The starting design was a nanobody that sat across a helical face of the C-terminal domain of KaiA, a circadian clock protein from Synechocystis sp. All structures and effects on binding described here were computed, and none was measured.

Target: KPSHFYRNFSPQEKQEYLEDLSSQYREIILSYFSDEGTVNDLLDQFVNQAFFADLAISQILEIHMELMDEFSQHLKLEGRSEEVLLDYRLVLIDILAHLGEMYRRSIPR

Starting design: EVQLVESGGGLVQPGGSLRLSCAASGFPFSAYTMSWVRQAPGKGLEWIGRISPSGRTRYNPSLKSLVTISRDNSKNTLYLQMNSLRAEDTATYYCARDDFLTGEMDYWGQGTTVTVSS

Co-folded model of the target and the binder:
Amino acid sequence: KPSHFYRNFSPQEKQEYLEDLSSQYREIILSYFSDEGTVNDLLDQFVNQAFFADLAISQILEIHMELMDEFSQHLKLEGRSEEVLLDYRLVLIDILAHLGEMYRRSIPR
Amino acid sequence: EVQLVESGGGLVQPGGSLRLSCAASGFPFSAYTMSWVRQAPGKGLEWIGRISPSGRTRYNPSLKSLVTISRDNSKNTLYLQMNSLRAEDTATYYCARDDFLTGEMDYWGQGTTVTVSS
Repeated sequence: KPSHFYRNFSPQEKQEYLEDLSSQYREIILSYFSDEGTVNDLLDQFVNQAFFADLAISQILEIHMELMDEFSQHLKLEGRSEEVLLDYRLVLIDILAHLGEMYRRSIPR
Repeated sequence: EVQLVESGGGLVQPGGSLRLSCAASGFPFSAYTMSWVRQAPGKGLEWIGRISPSGRTRYNPSLKSLVTISRDNSKNTLYLQMNSLRAEDTATYYCARDDFLTGEMDYWGQGTTVTVSS
């Protein structure tokens, strides 16, 4: 329904929505390479929210880049290699692949 | 100990401009995303925006064209530039540090008061 699209949200709703998605993305990043089995549920939740709100892909990239900036600086403080950030790009790829599949399935036969 | 000290508040006329500063100490400032928040008298907290370590900004959509957040990592200082001030911008302005793990604001300054009045 168009009223559920991000572009039609009030300024306050947009702020709350983006902050909620940013928080979810952070949780996904922190858990993606753990032995926990919950990351797929987090990915599904994120992707569903983005898809049904018709969120622009560029917004997802902005969330990703903001978090990578933050994580990069903390890795430097800990003396760790920034090569870990290459692994975090797999999260973005996984999200985009899930979204792409949802769009593919939504095309009329 | 983490300390955040805001300054630069005061009385300003409608239409004026003001730049607030937040001096940070007790933590590696250059590694943290920092936020500005304000509270008008008798109102709740209103998030203004934040700035990442390298300078990426995100703003409350309601305030987007009215403010500019910047930082100088060499001076451990966060800034808020406000232009075209209106009476409704009268508030106490706080800087806050965003926690790396949760993204929530975990340490706050004492605030600096801005009064917009003719």

Numbering runs sequentially along each chain, without an antibody scheme. The binder's CDR1 lay against target Q73, H74 and L77. CDR2 faced acidic ground, where binder R50 and R58 formed salt bridges with target E19 and E66, and binder S52 and S54 hydrogen-bonded to target D69. From CDR3, F100 rested against target E70, F71 and H74, while the framework met target P11 and Q15.

Trial 1 changed P to T at position 28, where the CDR1 proline leaned on target L77. The edit was predicted to be slightly harmful and was dropped. Threonine still touched L77, but binder A31 no longer did, perhaps because proline had helped shape the loop.

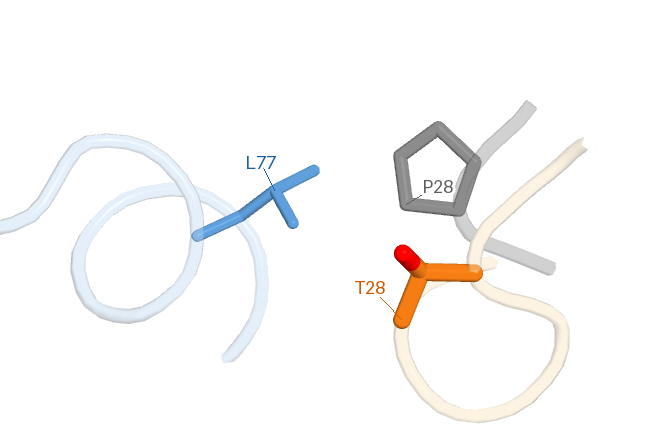
P to T at position 28, with the old side chain gray, the new one orange and target L77 blue. Dashes in these pictures mark polar contacts in a single prediction; a bond that most other predictions lack is treated as absent in the text.

Trial 2 changed L to Y at position 101, a CDR3 residue that grazed target R26 and L30. The prediction was harmful, so leucine stayed. Tyrosine gained a hydrogen bond to target E78, which may not have repaid the cost of accommodating the ring and displacing water.

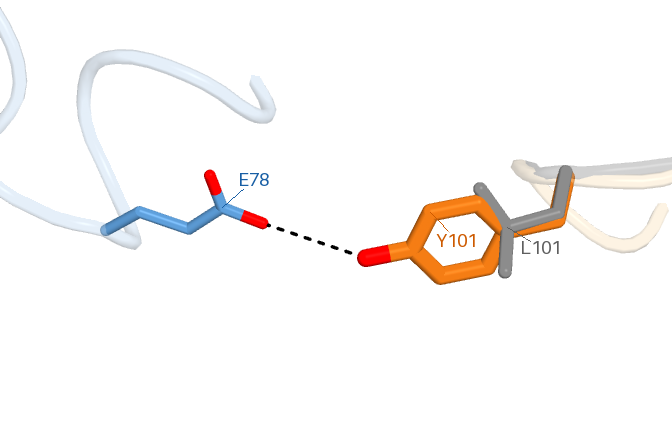
L to Y at position 101, with target E78.

Trial 3 returned to the proline beside target L77, changing P to M at position 28. This was predicted to be very harmful and was discarded. The binder could no longer be placed reliably. As with threonine, losing proline's backbone constraint was a plausible cause.

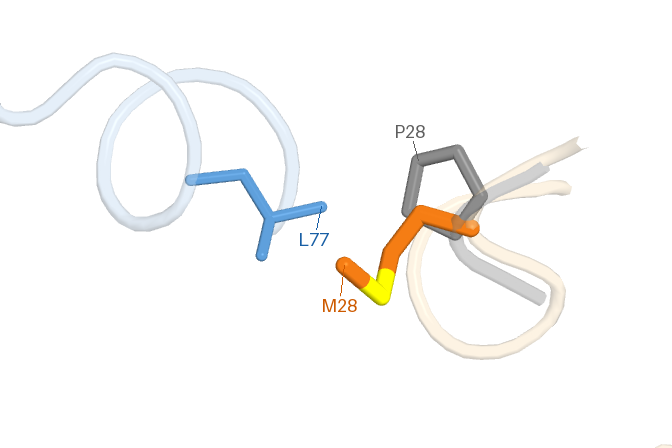
P to M at position 28, with target L77.

In trial 4 the edit was F to W at position 100, whose ring lay against target E70, F71 and H74 while its backbone hydrogen-bonded to target R26. Predicted to be very helpful, it gave a new running best. Tryptophan kept those contacts and added a hydrogen bond to H74. Its larger ring probably covered this stretch of helix more fully.

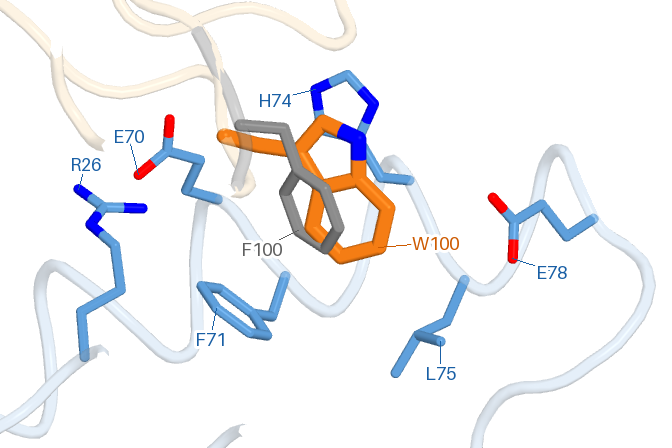
F to W at position 100, with target R26, E70, F71, H74, L75 and E78.

Trial 5 changed D to Y at position 98, in CDR3, where the aspartate only brushed target E70. The edit was predicted to be helpful and was carried forward. Tyrosine also made little contact with E70, although binder R50 now pressed against target E66. Removing a negative charge near an acidic surface may have mattered more than direct packing.

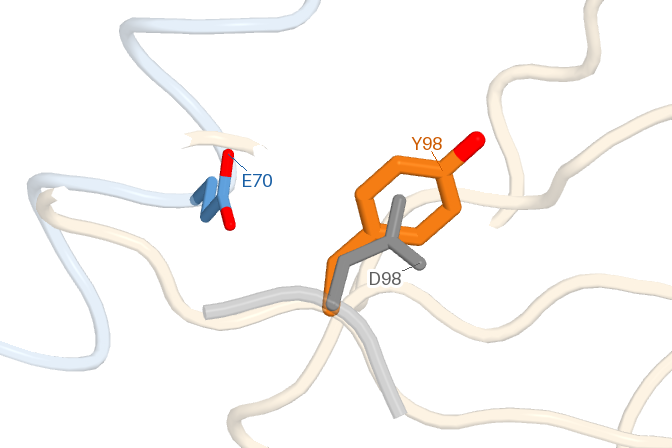
D to Y at position 98, with target E70.

Trial 6 changed R to M at position 56, a CDR2 residue resting on target M65. It was predicted to be harmless but no improvement, so arginine remained. Methionine touched both M65 and E66 of the target, suggesting that a long side chain could serve here without a charge.

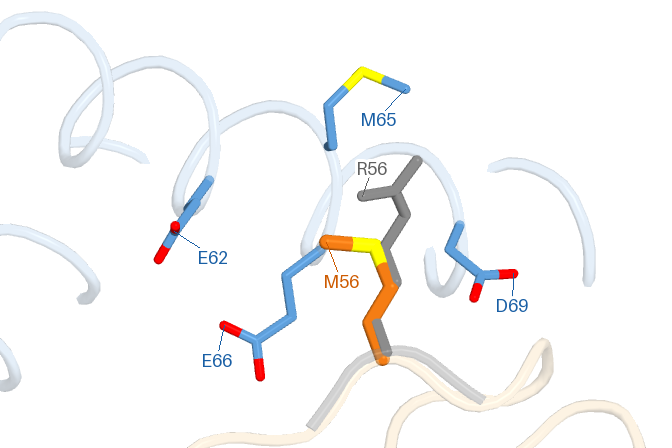
R to M at position 56, with target E62, M65, E66 and D69.

In trial 7, D to N at position 99 altered a CDR3 residue at the fringe of target R26 and E70. The predicted effect was neutral, and the running best stood. Asparagine remained just as peripheral. Elsewhere, binder A31 and W100 gained contacts with target H74, while binder R50 lost its packing against target E66. Removing a negative charge was apparently not enough at this position.

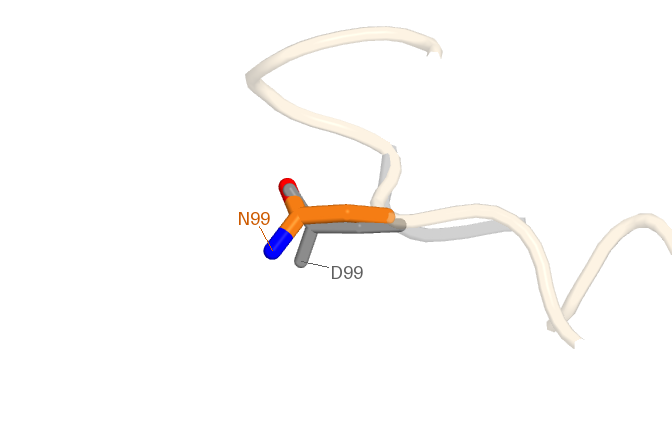
D to N at position 99, with no target residue near enough to draw.

Trial 8 changed Y to H at position 32, where the CDR1 tyrosine lay against target H74. The edit came out as harmless in the prediction, with no gain, and was not kept. Histidine preserved the contact, so a smaller aromatic ring seemed adequate, although binder A31 slipped off target L77.

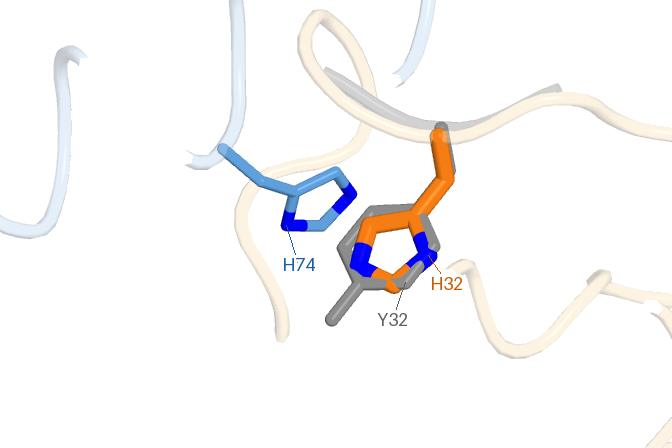
Y to H at position 32, with target H74.

Trial 9 changed T to Q at position 33, a CDR1 residue that scarcely reached target E70. It was predicted to be harmful and was set aside. Yet glutamine packed against target E66 and E70 and hydrogen-bonded to E70. Burying its polar amide may have been costly, and binder P61 also lost contact with target Q15.

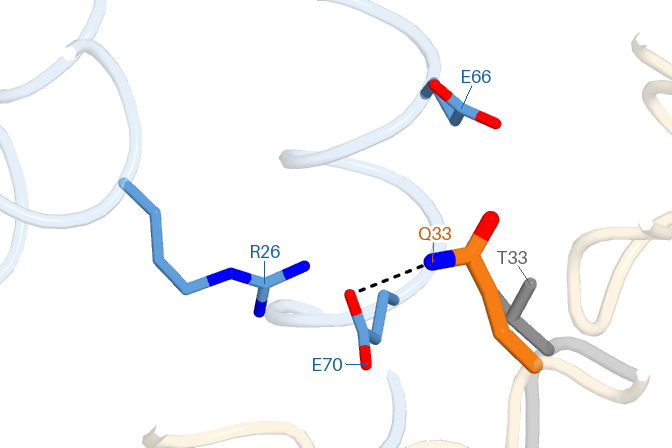
T to Q at position 33, with target R26, E66 and E70.

Trial 10 took the same threonine at the edge of target E70 and changed T to L at position 33. Predicted to be helpful, this edit joined the running best. Leucine reached target E66 and E70, as glutamine had, but without the hydrogen bond. The comparison suggested that this spot favored nonpolar packing against the carbon stems of the glutamates.

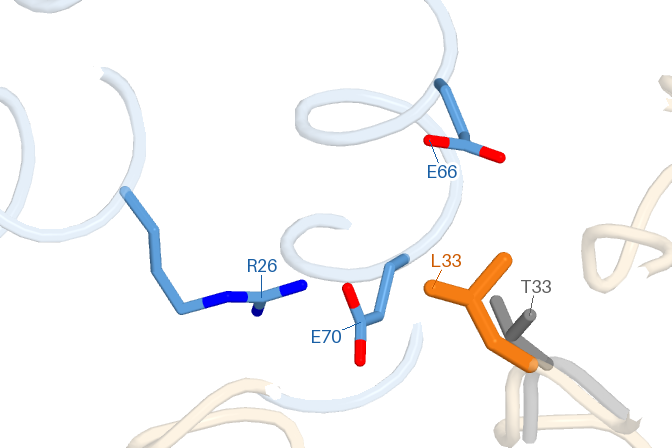
T to L at position 33, with target R26, E66 and E70.

Trial 11 changed R to F at position 58. In the running best, this CDR2 arginine hydrogen-bonded to target S22 and formed a salt bridge with target E66. The edit was predicted to be very harmful and was rejected. No dependable binding arrangement emerged, probably because phenylalanine could supply neither polar interaction.

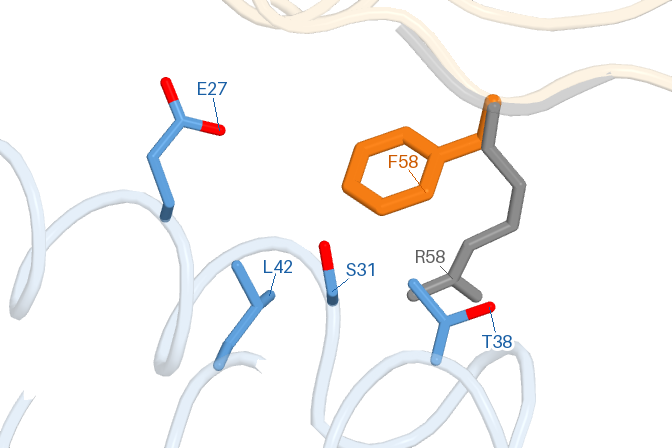
R to F at position 58, with the old binder laid onto the new pose and target E27, S31, T38 and L42 drawn.

In trial 12 the edit was Y to W at position 32, again replacing the ring against target H74. The prediction was very harmful, and tyrosine stayed. The pose was too uncertain to read contacts from. Since histidine had been tolerated, the indole may simply have been too bulky.

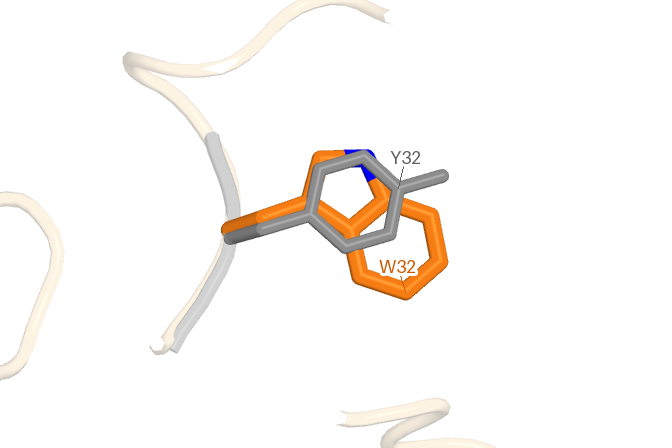
Y to W at position 32, with the old binder laid onto the new pose and no target residue near enough to draw.

Trial 13 changed W to F at position 100, restoring the original residue where tryptophan covered target E70, F71 and H74. The reversal was predicted to be very harmful, so tryptophan was retained. The complex lost its well-defined pose, even though the starting design had held one with phenylalanine. That reinforced the case for the larger ring and hinted that the edits at positions 98 and 33 depended on it, though the contacts did not show how.

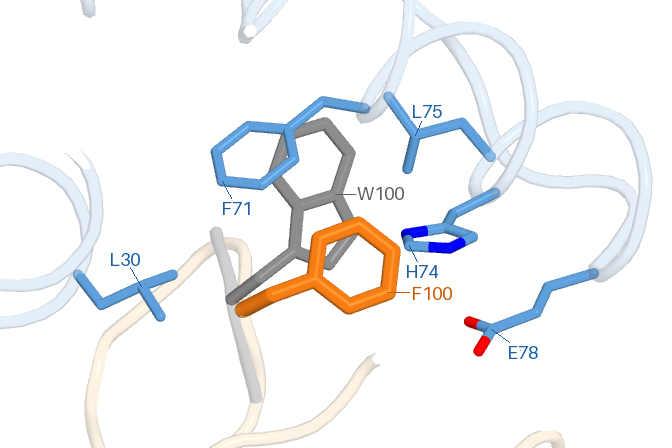
W to F at position 100, with the old binder laid onto the new pose and target L30, F71, H74, L75 and E78 drawn.

Trial 14 changed G to E at position 103, a CDR3 glycine in glancing contact with target R26. Predicted to be very harmful, it was not adopted. The binder's placement became uncertain. The loop may have needed glycine's small size or backbone freedom, or the acidic surface may have repelled the added charge.

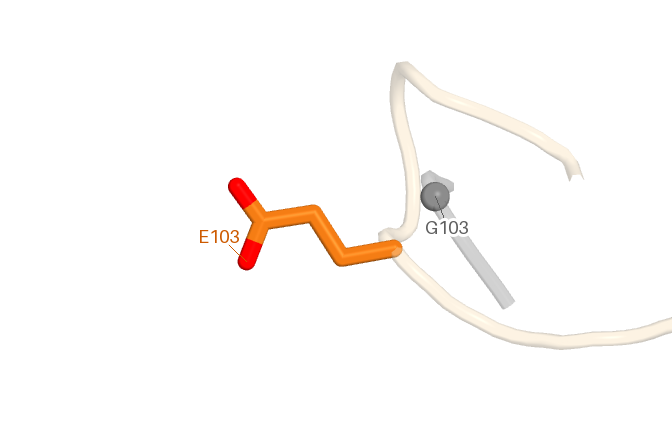
G to E at position 103, with the old binder laid onto the new pose and no target residue near enough to draw.

Trial 15 changed S to R at position 52, where the CDR2 serine nestled against target D69 and hydrogen-bonded to it. The edit was predicted to be very harmful, leaving the running best unchanged. No trustworthy pose was found. Although its charge complemented D69, arginine was probably too long for the space serine occupied.

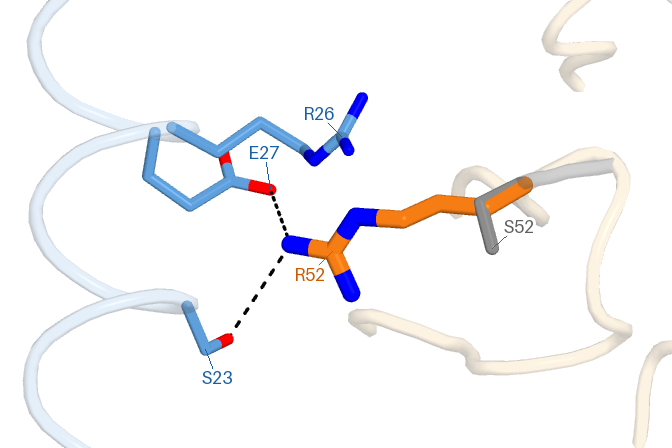
S to R at position 52, with the old binder laid onto the new pose and target S23, R26 and E27 drawn.

The best design overall came from trial 10 and combined T to L at position 33, D to Y at position 98 and F to W at position 100. Its interface was modelled with confidence, and its predicted binding was far better than at the start.

Final design: EVQLVESGGGLVQPGGSLRLSCAASGFPFSAYLMSWVRQAPGKGLEWIGRISPSGRTRYNPSLKSLVTISRDNSKNTLYLQMNSLRAEDTATYYCARYDWLTGEMDYWGQGTTVTVSS

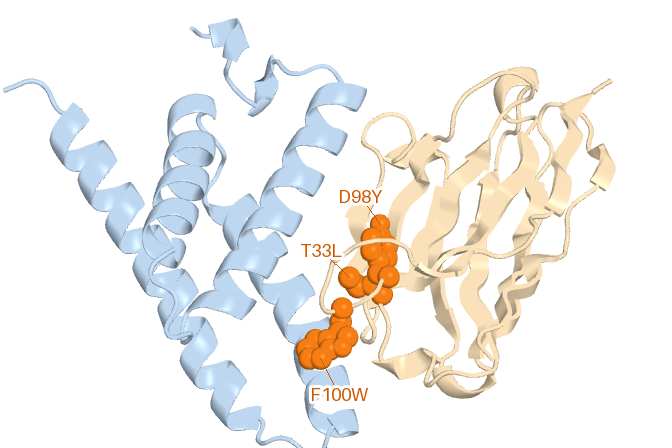
The whole final complex, with the target pale blue, the binder pale orange and the side chains that differ from the start as orange spheres.

Against this face of KaiA, the predictions favored tryptophan at binder position 100 over target E70, F71 and H74, nonpolar leucine at position 33 against target E66 and E70, and tyrosine over aspartate at position 98. They also favored keeping the polar contacts of CDR2, with arginine at 58 for target S22 and E66 and a small serine at 52 for target D69. Binder R50 and S54 shared that network but were never varied. Proline at 28, leucine at 101 and glycine at 103 were best left alone, whereas methionine at 56, asparagine at 99 and histidine at 32 made little difference. The changes to avoid were extra bulk at 32, 52 or 103, loss of the arginine at 58, and polar replacements at 33 or 101, where a new hydrogen bond came with weaker predicted binding.